# Reading a Nanobody Interface on a DUF45 Protein

An isoleucine sits in a loop of our target, a DUF45 domain-containing protein, with an arginine on one side and a valine and a proline on the other. Charged and polar residues from helices and other loops make up much of the remaining site. What should a nanobody offer such a surface?

Target sequence: MIATTEEQHLLEKWQKKLCLQEWRIKLVTHLRPEEMSVSNAAGCTDWSESIKTARIEIINPACYGDRIVPFNFEKTLVHELLHLKFSFWCQDEYSVADRLMHQMIDDLARALTEGDSDED

Starting nanobody sequence: QVQLVESGGGLVQAGGSLRLSCAASGFKVRDYPFGWYRQAPGKQRELVAAIYTLGSTKYADFVEGRFTISRGNAKNTVYLQMNSLSVEDTAVYYCATERITHHGQYDMYWGQGTQVTVSS

A model of the two together, with the target as the first chain:
């Protein structure tokens, strides 16, 4: 689905905050699980460093599931944008370092968005 | 590698208290979000309480202030203190955690469950 005006404004806000304005980003939202490029994921980022383009996919909230971490669009968006900040990451995708990087990205996304979201 | 073992269930009189424990092995409880779920016969499994990596907590509405989730880092254990129990709290209680893996994928890990039975 094409991102809504509100979702697009949120993307632009965070591109500025994260110093990612040089990236041309296509944001696609409200995807069914079968439309996502990666299974069992709330978001996914695919990018080309050489031309500074990226596609960010975000799942339909209704398809998120009964997970411990509740769905949060802004946190998910920031999580995916942080992948672009770490786009230099090596290709050893199952190393201890890779797992720690992914957990750190999620922790950072939560910390950055807690002050801007409804905190229950 | 990752194991969750619940304990502390049993038979208790209405109005009584129980403390459930979830001992974790293969990882540190401080690094991941945890949830307690319950499933009564004929019902869907439902989230009871969650604790997040930065220490915030969330409770289902039906808890009504009676339960407290906590984390014992020294014993690598997550707890659920249940007070003022009623017959409606009778269920199998499950401890769960989720880990973010490659490209934002989630893996859910579950314990085997511990039975809580509240008699009138």
């Amino acid at each position: 689905m094409i991102a809504t005006t509100e979702e697009q404004h949120l993307l632009e806000k965070w591109q500025k905050k994260l110093c990612l304005q040089e990236w041309r980003i296509k944001l696609v939202t409200h995807l069914r699980p079968e439309e996502m490029s990666v299974s069992n994921a709330a978001g996914c980022t695919d990018w080309s460093e050489s031309i500074k383009t990226a596609r960010i996919e975000i799942i339909n909230p209704a398809c998120y599931g009964d997970r411990i971490v509740p769905f949060n669009f802004e946190k998910t968006l920031v999580h995916e944008l942080l992948h672009l900040k770490f786009s230099f990451w090596c290709q050893d995708e199952y190393s201890v370092a890779d797992r720690l990087m992914h957990q750190m990205i999620d922790d950072l996304a939560r910390a950055l968005t807690e002050g801007d979201s409804d905190e229950d | 590698q990752v194991q969750l073992v619940e304990s502390g269930g049993g038979l208790v009189q209405a109005g009584g208290s129980l403390r459930l424990s979830c001992a974790a092995s293969g990882f540190k409880v401080r690094d991941y979000p945890f949830g307690w779920y319950r499933q009564a016969p004929g019902k869907q499994r439902e989230l009871v309480a969650a604790i997040y990596t930065l220490g915030s907590t969330k409770y289902a509405d039906f808890v009504e202030g009676r339960f407290t989730i906590s984390r014992g880092n020294a014993k690598n254990t997550v707890y659920l203190q249940m007070n003022s129990l009623s017959v409606e709290d009778t269920a199998v209680y499950y401890c769960a955690t989720e880990r973010i893996t490659h490209h934002g994928q989630y893996d859910m890990y579950w314990g085997q469950g511990t039975q809580v039975t509240v008699s009138s």

Every structure and every change in binding here comes from computation, with nothing measured at the bench. Residues are numbered sequentially along each chain, without an antibody numbering scheme, which makes that isoleucine target Ile68. Each variant is built on the best design so far, called the parent.

## 1. Y52W

In CDR2, binder Tyr52 lies against target Ile68, Val69 and Pro70 and hydrogen bonds to the Ile68 backbone. Can you tell me whether Y52W improves or worsens predicted binding?

Result: It worsens it, and the variant cannot be placed reliably on the target. The larger indole ring probably fits poorly beside this loop. We keep the parent.

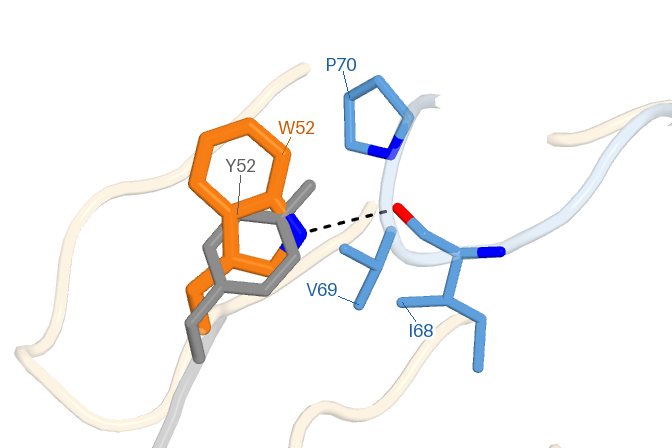
Y52W beside target Ile68, Val69 and Pro70, with the old side chain in gray, the new one in orange and target residues in blue. Dashes in these pictures mark polar contacts in a single prediction; the text follows the consensus of the predictions, so the two can differ.

## 2. D31E

Binder Asp31, in CDR1, only grazes target Gln103. Would D31E be considered an affinity-maturing change?

Result: No, predicted affinity stays about flat. Glutamate makes the same glancing contact, so a longer reach with the same charge seems to add little. The parent stands.

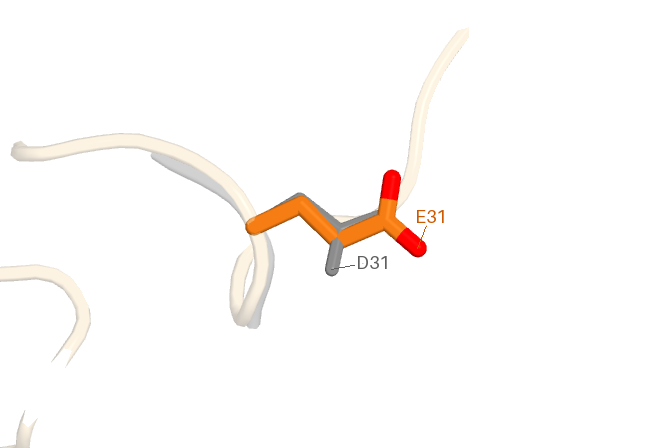
D31E on the binder, with no target residue near enough to be drawn.

## 3. E98L and G104N

In CDR3, binder Glu98 rests against target Arg67, Ile68 and Val69 and hydrogen bonds to the Ile68 backbone. Binder Gly104 lightly brushes target Asn40, Ala41, Ala42, His79 and His102. Evaluate E98L with G104N: better binder, worse binder, or equivalent?

Result: A worse binder in the prediction, with no dependable binding mode. A leucine side chain cannot hydrogen bond, which may explain the loss, but we cannot separate the two mutations. Neither is kept.

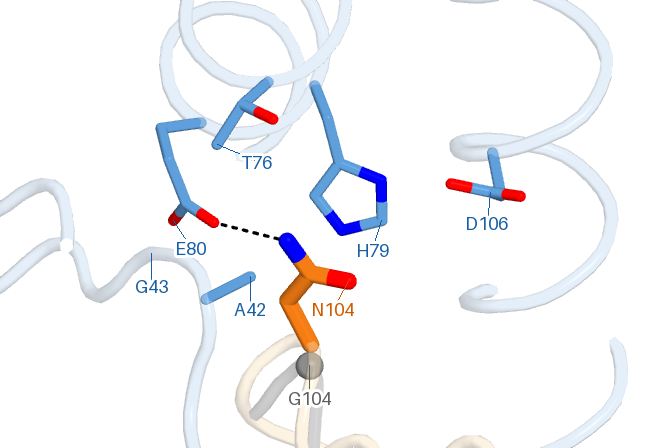
G104N among target Ala42, Gly43, Thr76, His79, Glu80 and Asp106.

## 4. F34V and R99I

Binder Phe34, in CDR1, has only marginal contact with target Ile68. Binder Arg99, in CDR3, sits close to a target arginine that also happens to be numbered 99. Do F34V and R99I together improve or worsen binding?

Result: They improve predicted binding, and this variant becomes the parent. Binder Val34 and Ile99 only skim target Ile68 and Arg99, respectively. Elsewhere, binder Asp31 settles against target Leu100, and binder Thr53 against target Gln103. Relief of repulsion between two positive charges is a plausible reason, although the smaller residue at position 34 may also contribute.

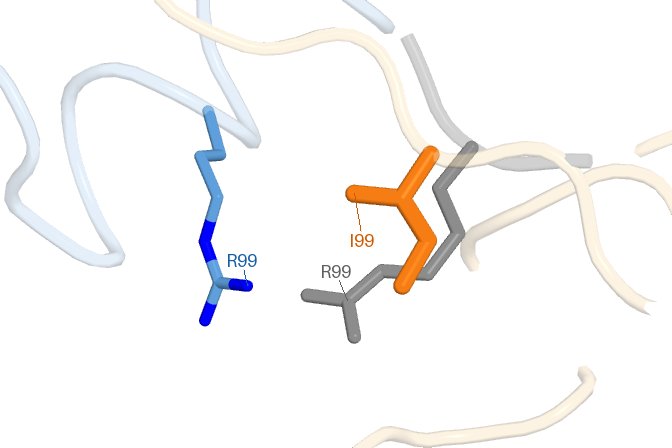
The binder mutation R99I next to target Arg99.

## 5. K28T

Binder Lys28, in CDR1, makes no consistent contact with the target. Would you count K28T as affinity maturing?

Result: No, computed affinity is essentially unchanged. Threonine finds no lasting partner either, suggesting that this position lies outside the working interface. Lysine stays.

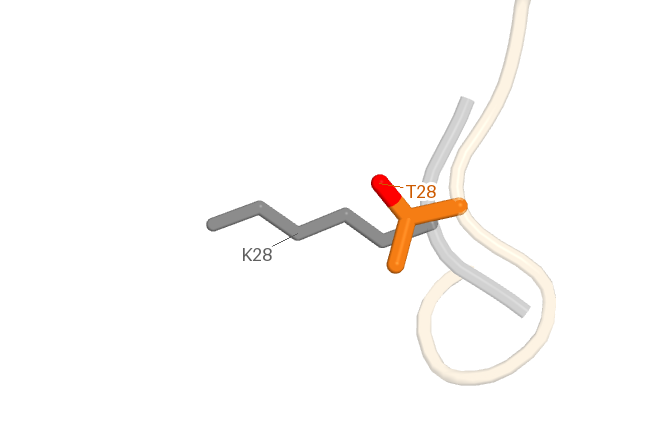
K28T on the binder, with no target residue within drawing distance.

## 6. D31H and E98Y

Binder Asp31 now leans on target Leu100. Binder Glu98 lies along target Arg67, Ile68 and Val69, hydrogen bonding to the backbone of the latter two. How do you rate D31H with E98Y: better, worse, or equivalent?

Result: A far worse binder by prediction, and no trustworthy complex emerges. A bulky tyrosine may disrupt the close polar fit against the target loop, though the histidine could share the blame. We drop both mutations.

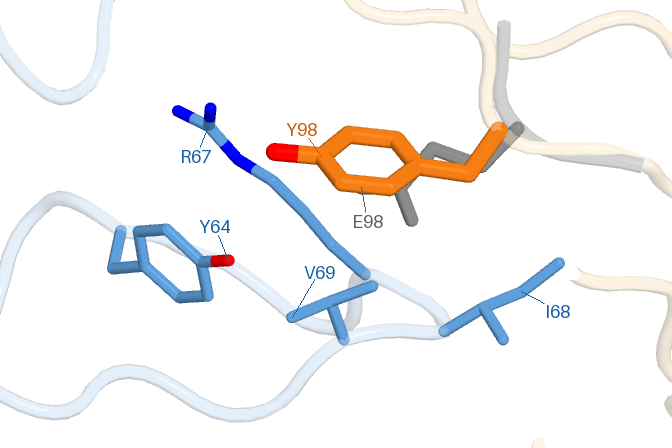
E98Y alongside target Tyr64, Arg67, Ile68 and Val69.

## 7. A50K

Binder Ala50, in CDR2, is just within reach of target Ile68. Can you tell me whether A50K strengthens or weakens binding?

Result: It greatly weakens predicted binding, leaving no well-defined docking arrangement. Alanine's light contact need not mean there is room to spare: lysine probably brings both crowding and an unpaired charge next to a hydrophobic side chain. The parent stays.

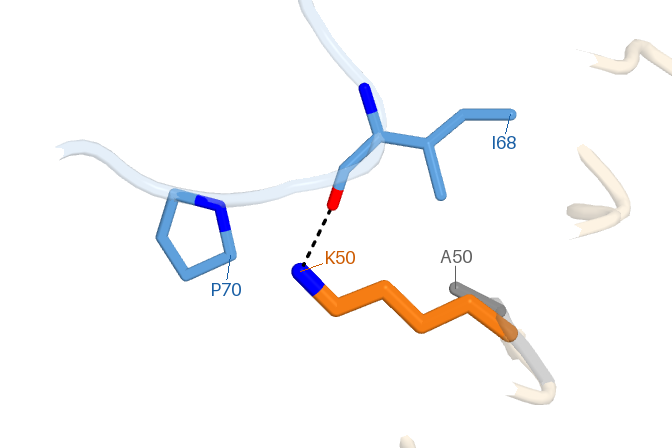
A50K near target Ile68 and Pro70.

## 8. G35L and Q105L

Binder Gly35, in CDR1, grazes target Ile68. Binder Gln105, in CDR3, rests on target Val38 and hydrogen bonds with target Ser39, including its backbone. Would G35L with Q105L mature affinity?

Result: No, the pair sharply erodes predicted affinity, and the nanobody's placement becomes uncertain. Leucine may be too large where glycine sat, and it cannot reproduce glutamine's side-chain hydrogen bonds. Either effect could be responsible, and neither mutation goes forward.

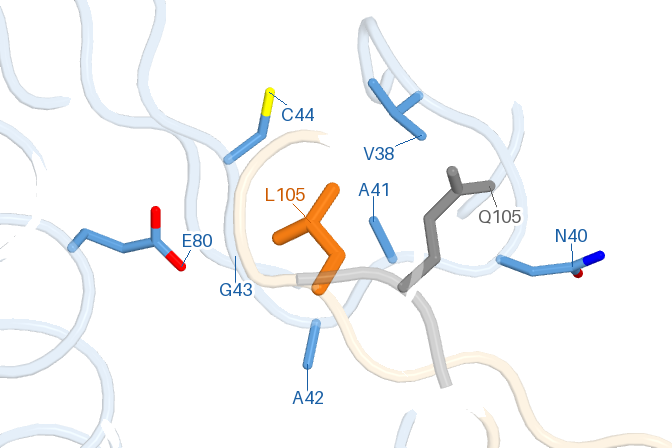
Q105L with target Val38, the stretch from Asn40 to Cys44, and Glu80.

## 9. G104D

Binder Gly104 makes only faint contact with target Asn40, Ala41 and His102. Evaluate G104D: better binder, worse binder, or equivalent?

Result: A better binder as modelled, and our new parent. Binder Asp104 hydrogen bonds to target His79 and His83 and nestles against the latter. Binder Tyr32 also gains contact with target Arg99, while binder His102 gains a backbone hydrogen bond to target Asp98 and loses contact with target Tyr94.

A carboxylate is a good acceptor for histidine donors. That pairing apparently outweighs the cost of approaching the negative charge of target Glu80.

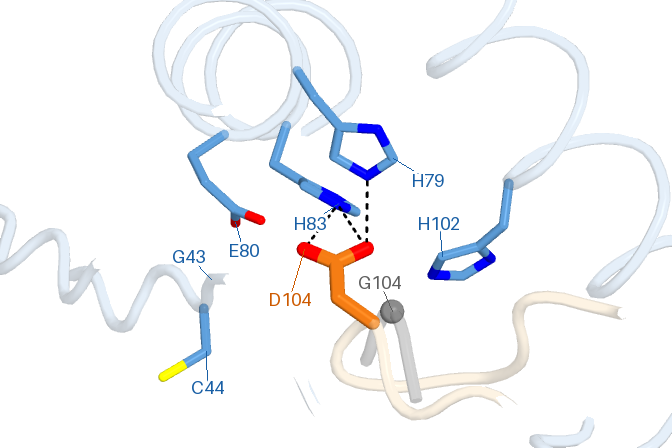
G104D amid target Gly43, Cys44, His79, Glu80, His83 and His102.

## 10. A96E

Binder Ala96, at the base of CDR3, just brushes target Ile68. Does A96E improve or worsen binding to the target?

Result: It worsens predicted binding severely, and no convincing bound arrangement remains. As at binder position 50, a small residue near target Ile68 becomes long and charged. Since opposite charges fare alike at these two positions, bulk or charge burial is a likelier cause than the sign of the charge. Alanine stays.

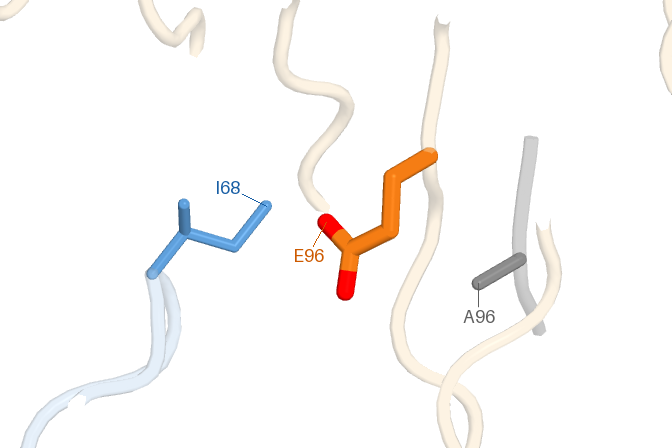
A96E beside target Ile68.

## 11. Y32E and Y106D

Binder Tyr32, in CDR1, lies across target Arg99, Leu100 and Gln103. Binder Tyr106, in CDR3, contacts target Asn40 and Arg67 and shares a backbone-to-backbone hydrogen bond with Asn40. Would Y32E with Y106D be considered affinity maturing?

Result: No, computed affinity falls steeply, so we keep the parent. Binder Asp106 retains the backbone bond and forms a salt bridge with target Arg67, and binder Asp107 gains a hydrogen bond to target Asn40. However, binder Glu32 has no steady partner, binder Asp31 leaves target Leu100, and binder Thr53 loses target Gln103 and Asp107.

The lost helix contacts may be the larger effect, although neither mutation is tested alone. Notice that a new salt bridge does not guarantee a better design.

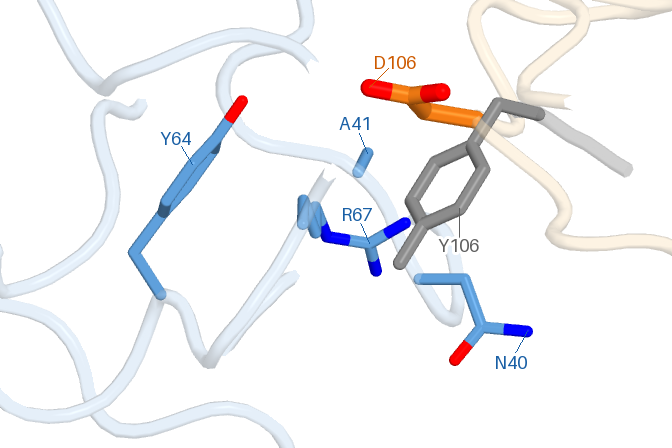
Y106D with target Asn40, Ala41, Tyr64 and Arg67.

## 12. T101Y

Binder Thr101, in CDR3, uses its backbone to hydrogen bond to target His102. What is your verdict on T101Y: better binder, worse binder, or equivalent?

Result: A better predicted binder, which becomes the parent. Binder Tyr101 preserves the backbone bond and adds packing against target Arg99. An aromatic ring offers arginine a broad surface to lie on, which likely explains the gain.

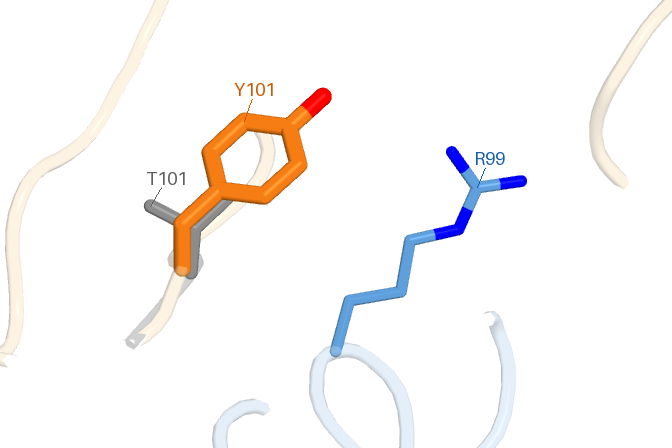
T101Y next to target Arg99.

## 13. Y106V

Binder Tyr106 still touches target Asn40 and Arg67, its backbone paired with that of Asn40. Can you tell me whether Y106V improves or worsens binding?

Result: It improves modelled binding, and we carry it forward. Valine keeps the backbone bond and the Arg67 contact but gives up packing with Asn40. Binder Met108 now reaches target Arg67, while binder Glu98 loses a salt bridge to that arginine. Binder His102 trades its backbone bond to target Asp98 for packing against it.

A compact, beta-branched residue may favor the extended backbone that pairs with the target, but these mixed contact changes do not clearly explain the gain.

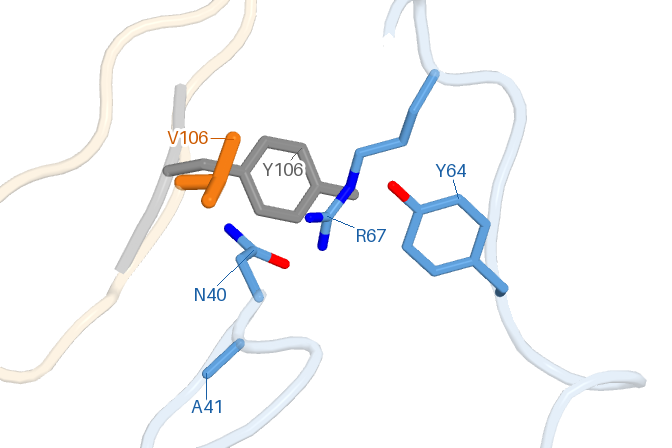
Y106V among target Asn40, Ala41, Tyr64 and Arg67.

## 14. Y52L and V106P

Binder Tyr52 contacts target Ile68 and Val69 and hydrogen bonds to the Ile68 backbone. Binder Val106 touches target Arg67 and pairs with the backbone of target Asn40. Would Y52L with V106P mature affinity?

Result: No, predicted affinity erodes badly, with no reliable placement on the target. Proline lacks an amide hydrogen and restricts backbone shape, so it may break the pairing with target Asn40. This variant alone cannot rule out the leucine, however. Neither is kept.

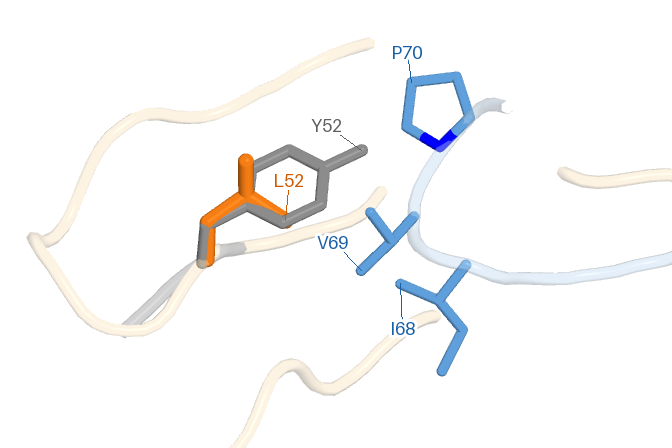
Y52L laid onto the parent's pose, with target Ile68, Val69 and Pro70.

## 15. Y52L

The parent retains binder Tyr52, hydrogen bonded to the backbone of target Ile68 and resting on Ile68 and Val69. Evaluate Y52L alone: better binder, worse binder, or equivalent?

Result: About equivalent in the prediction, so the parent stands. Leucine loses the hydrogen bond but contacts target Val69 and Arg110, while binder Lys58 meets target Pro70. The tyrosine's bond therefore seems replaceable. This also points to proline, alone or in combination, as the trouble in the previous variant.

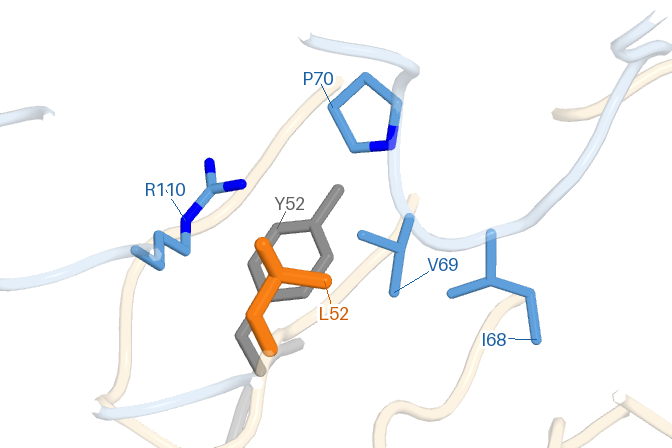
Y52L beside target Ile68, Val69, Pro70 and Arg110.

## 16. D104H

Binder Asp104 hydrogen bonds to target His79 and His83, close to the like charge of target Glu80. Does D104H improve or worsen binding?

Result: It makes predicted binding far worse, and aspartate stays. Binder His104 pairs backbones with target Ala42, hydrogen bonds to target Glu80 and touches target Gly43 and His79. Neighboring CDR3 residues gain contacts too. Yet the hydrogen bonds to both target histidines vanish, binder His102 loses target Asp98, and binder Met108 loses target Arg67. The larger ring probably shifts CDR3 into a less favorable arrangement.

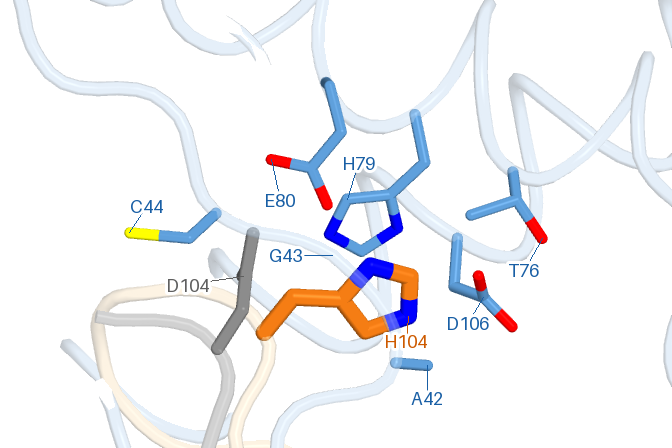
D104H surrounded by target Ala42, Gly43, Cys44, Thr76, His79, Glu80 and Asp106.

## What does this target want from a binder?

The best design of the series carries F34V, R99I, T101Y, G104D and Y106V. It ranks far above the start in predicted binding, and its interface is modelled with confidence.

Final nanobody sequence: QVQLVESGGGLVQAGGSLRLSCAASGFKVRDYPVGWYRQAPGKQRELVAAIYTLGSTKYADFVEGRFTISRGNAKNTVYLQMNSLSVEDTAVYYCATEIIYHHDQVDMYWGQGTQVTVSS

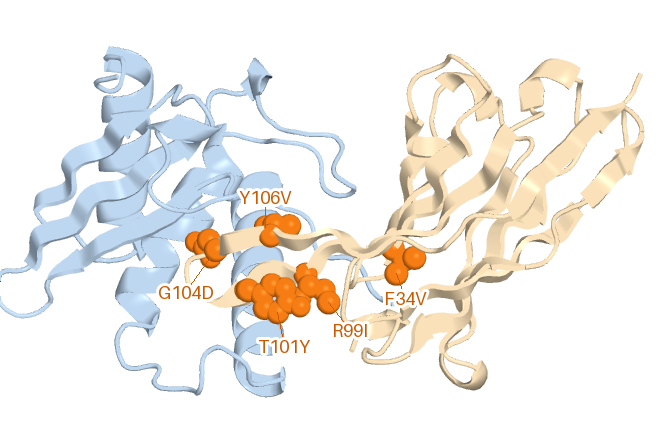
The whole final complex, with the target in pale blue, the binder in pale orange and side chains that differ from the start as orange spheres.

Around the target's Ile68 loop, the predictions favor a close fit from binder Pro33, Tyr37, Tyr52, Glu98 and Met108, combining packing with hydrogen bonds to the target backbone. Binder position 52 accepts tyrosine or leucine. Nearby, binder Ala50 and Ala96 appear best left small and uncharged. The case for keeping binder Gly35, Glu98 and Gln105 is less certain, since each is changed only alongside another mutation.

Along the target helix bearing Arg99, they favor aromatic or hydrophobic partners: binder Tyr32, Ile99 and Tyr101. Further along CDR3, they favor aspartate at 104, facing target His79 and His83, and a compact valine at 106, its backbone paired with target Asn40.

The predictions argue against tryptophan at binder position 52, long charged side chains at 50 or 96, and histidine at 104. Proline at 106, a positive charge at 99 and loss of the ring at 32 are probably also best avoided.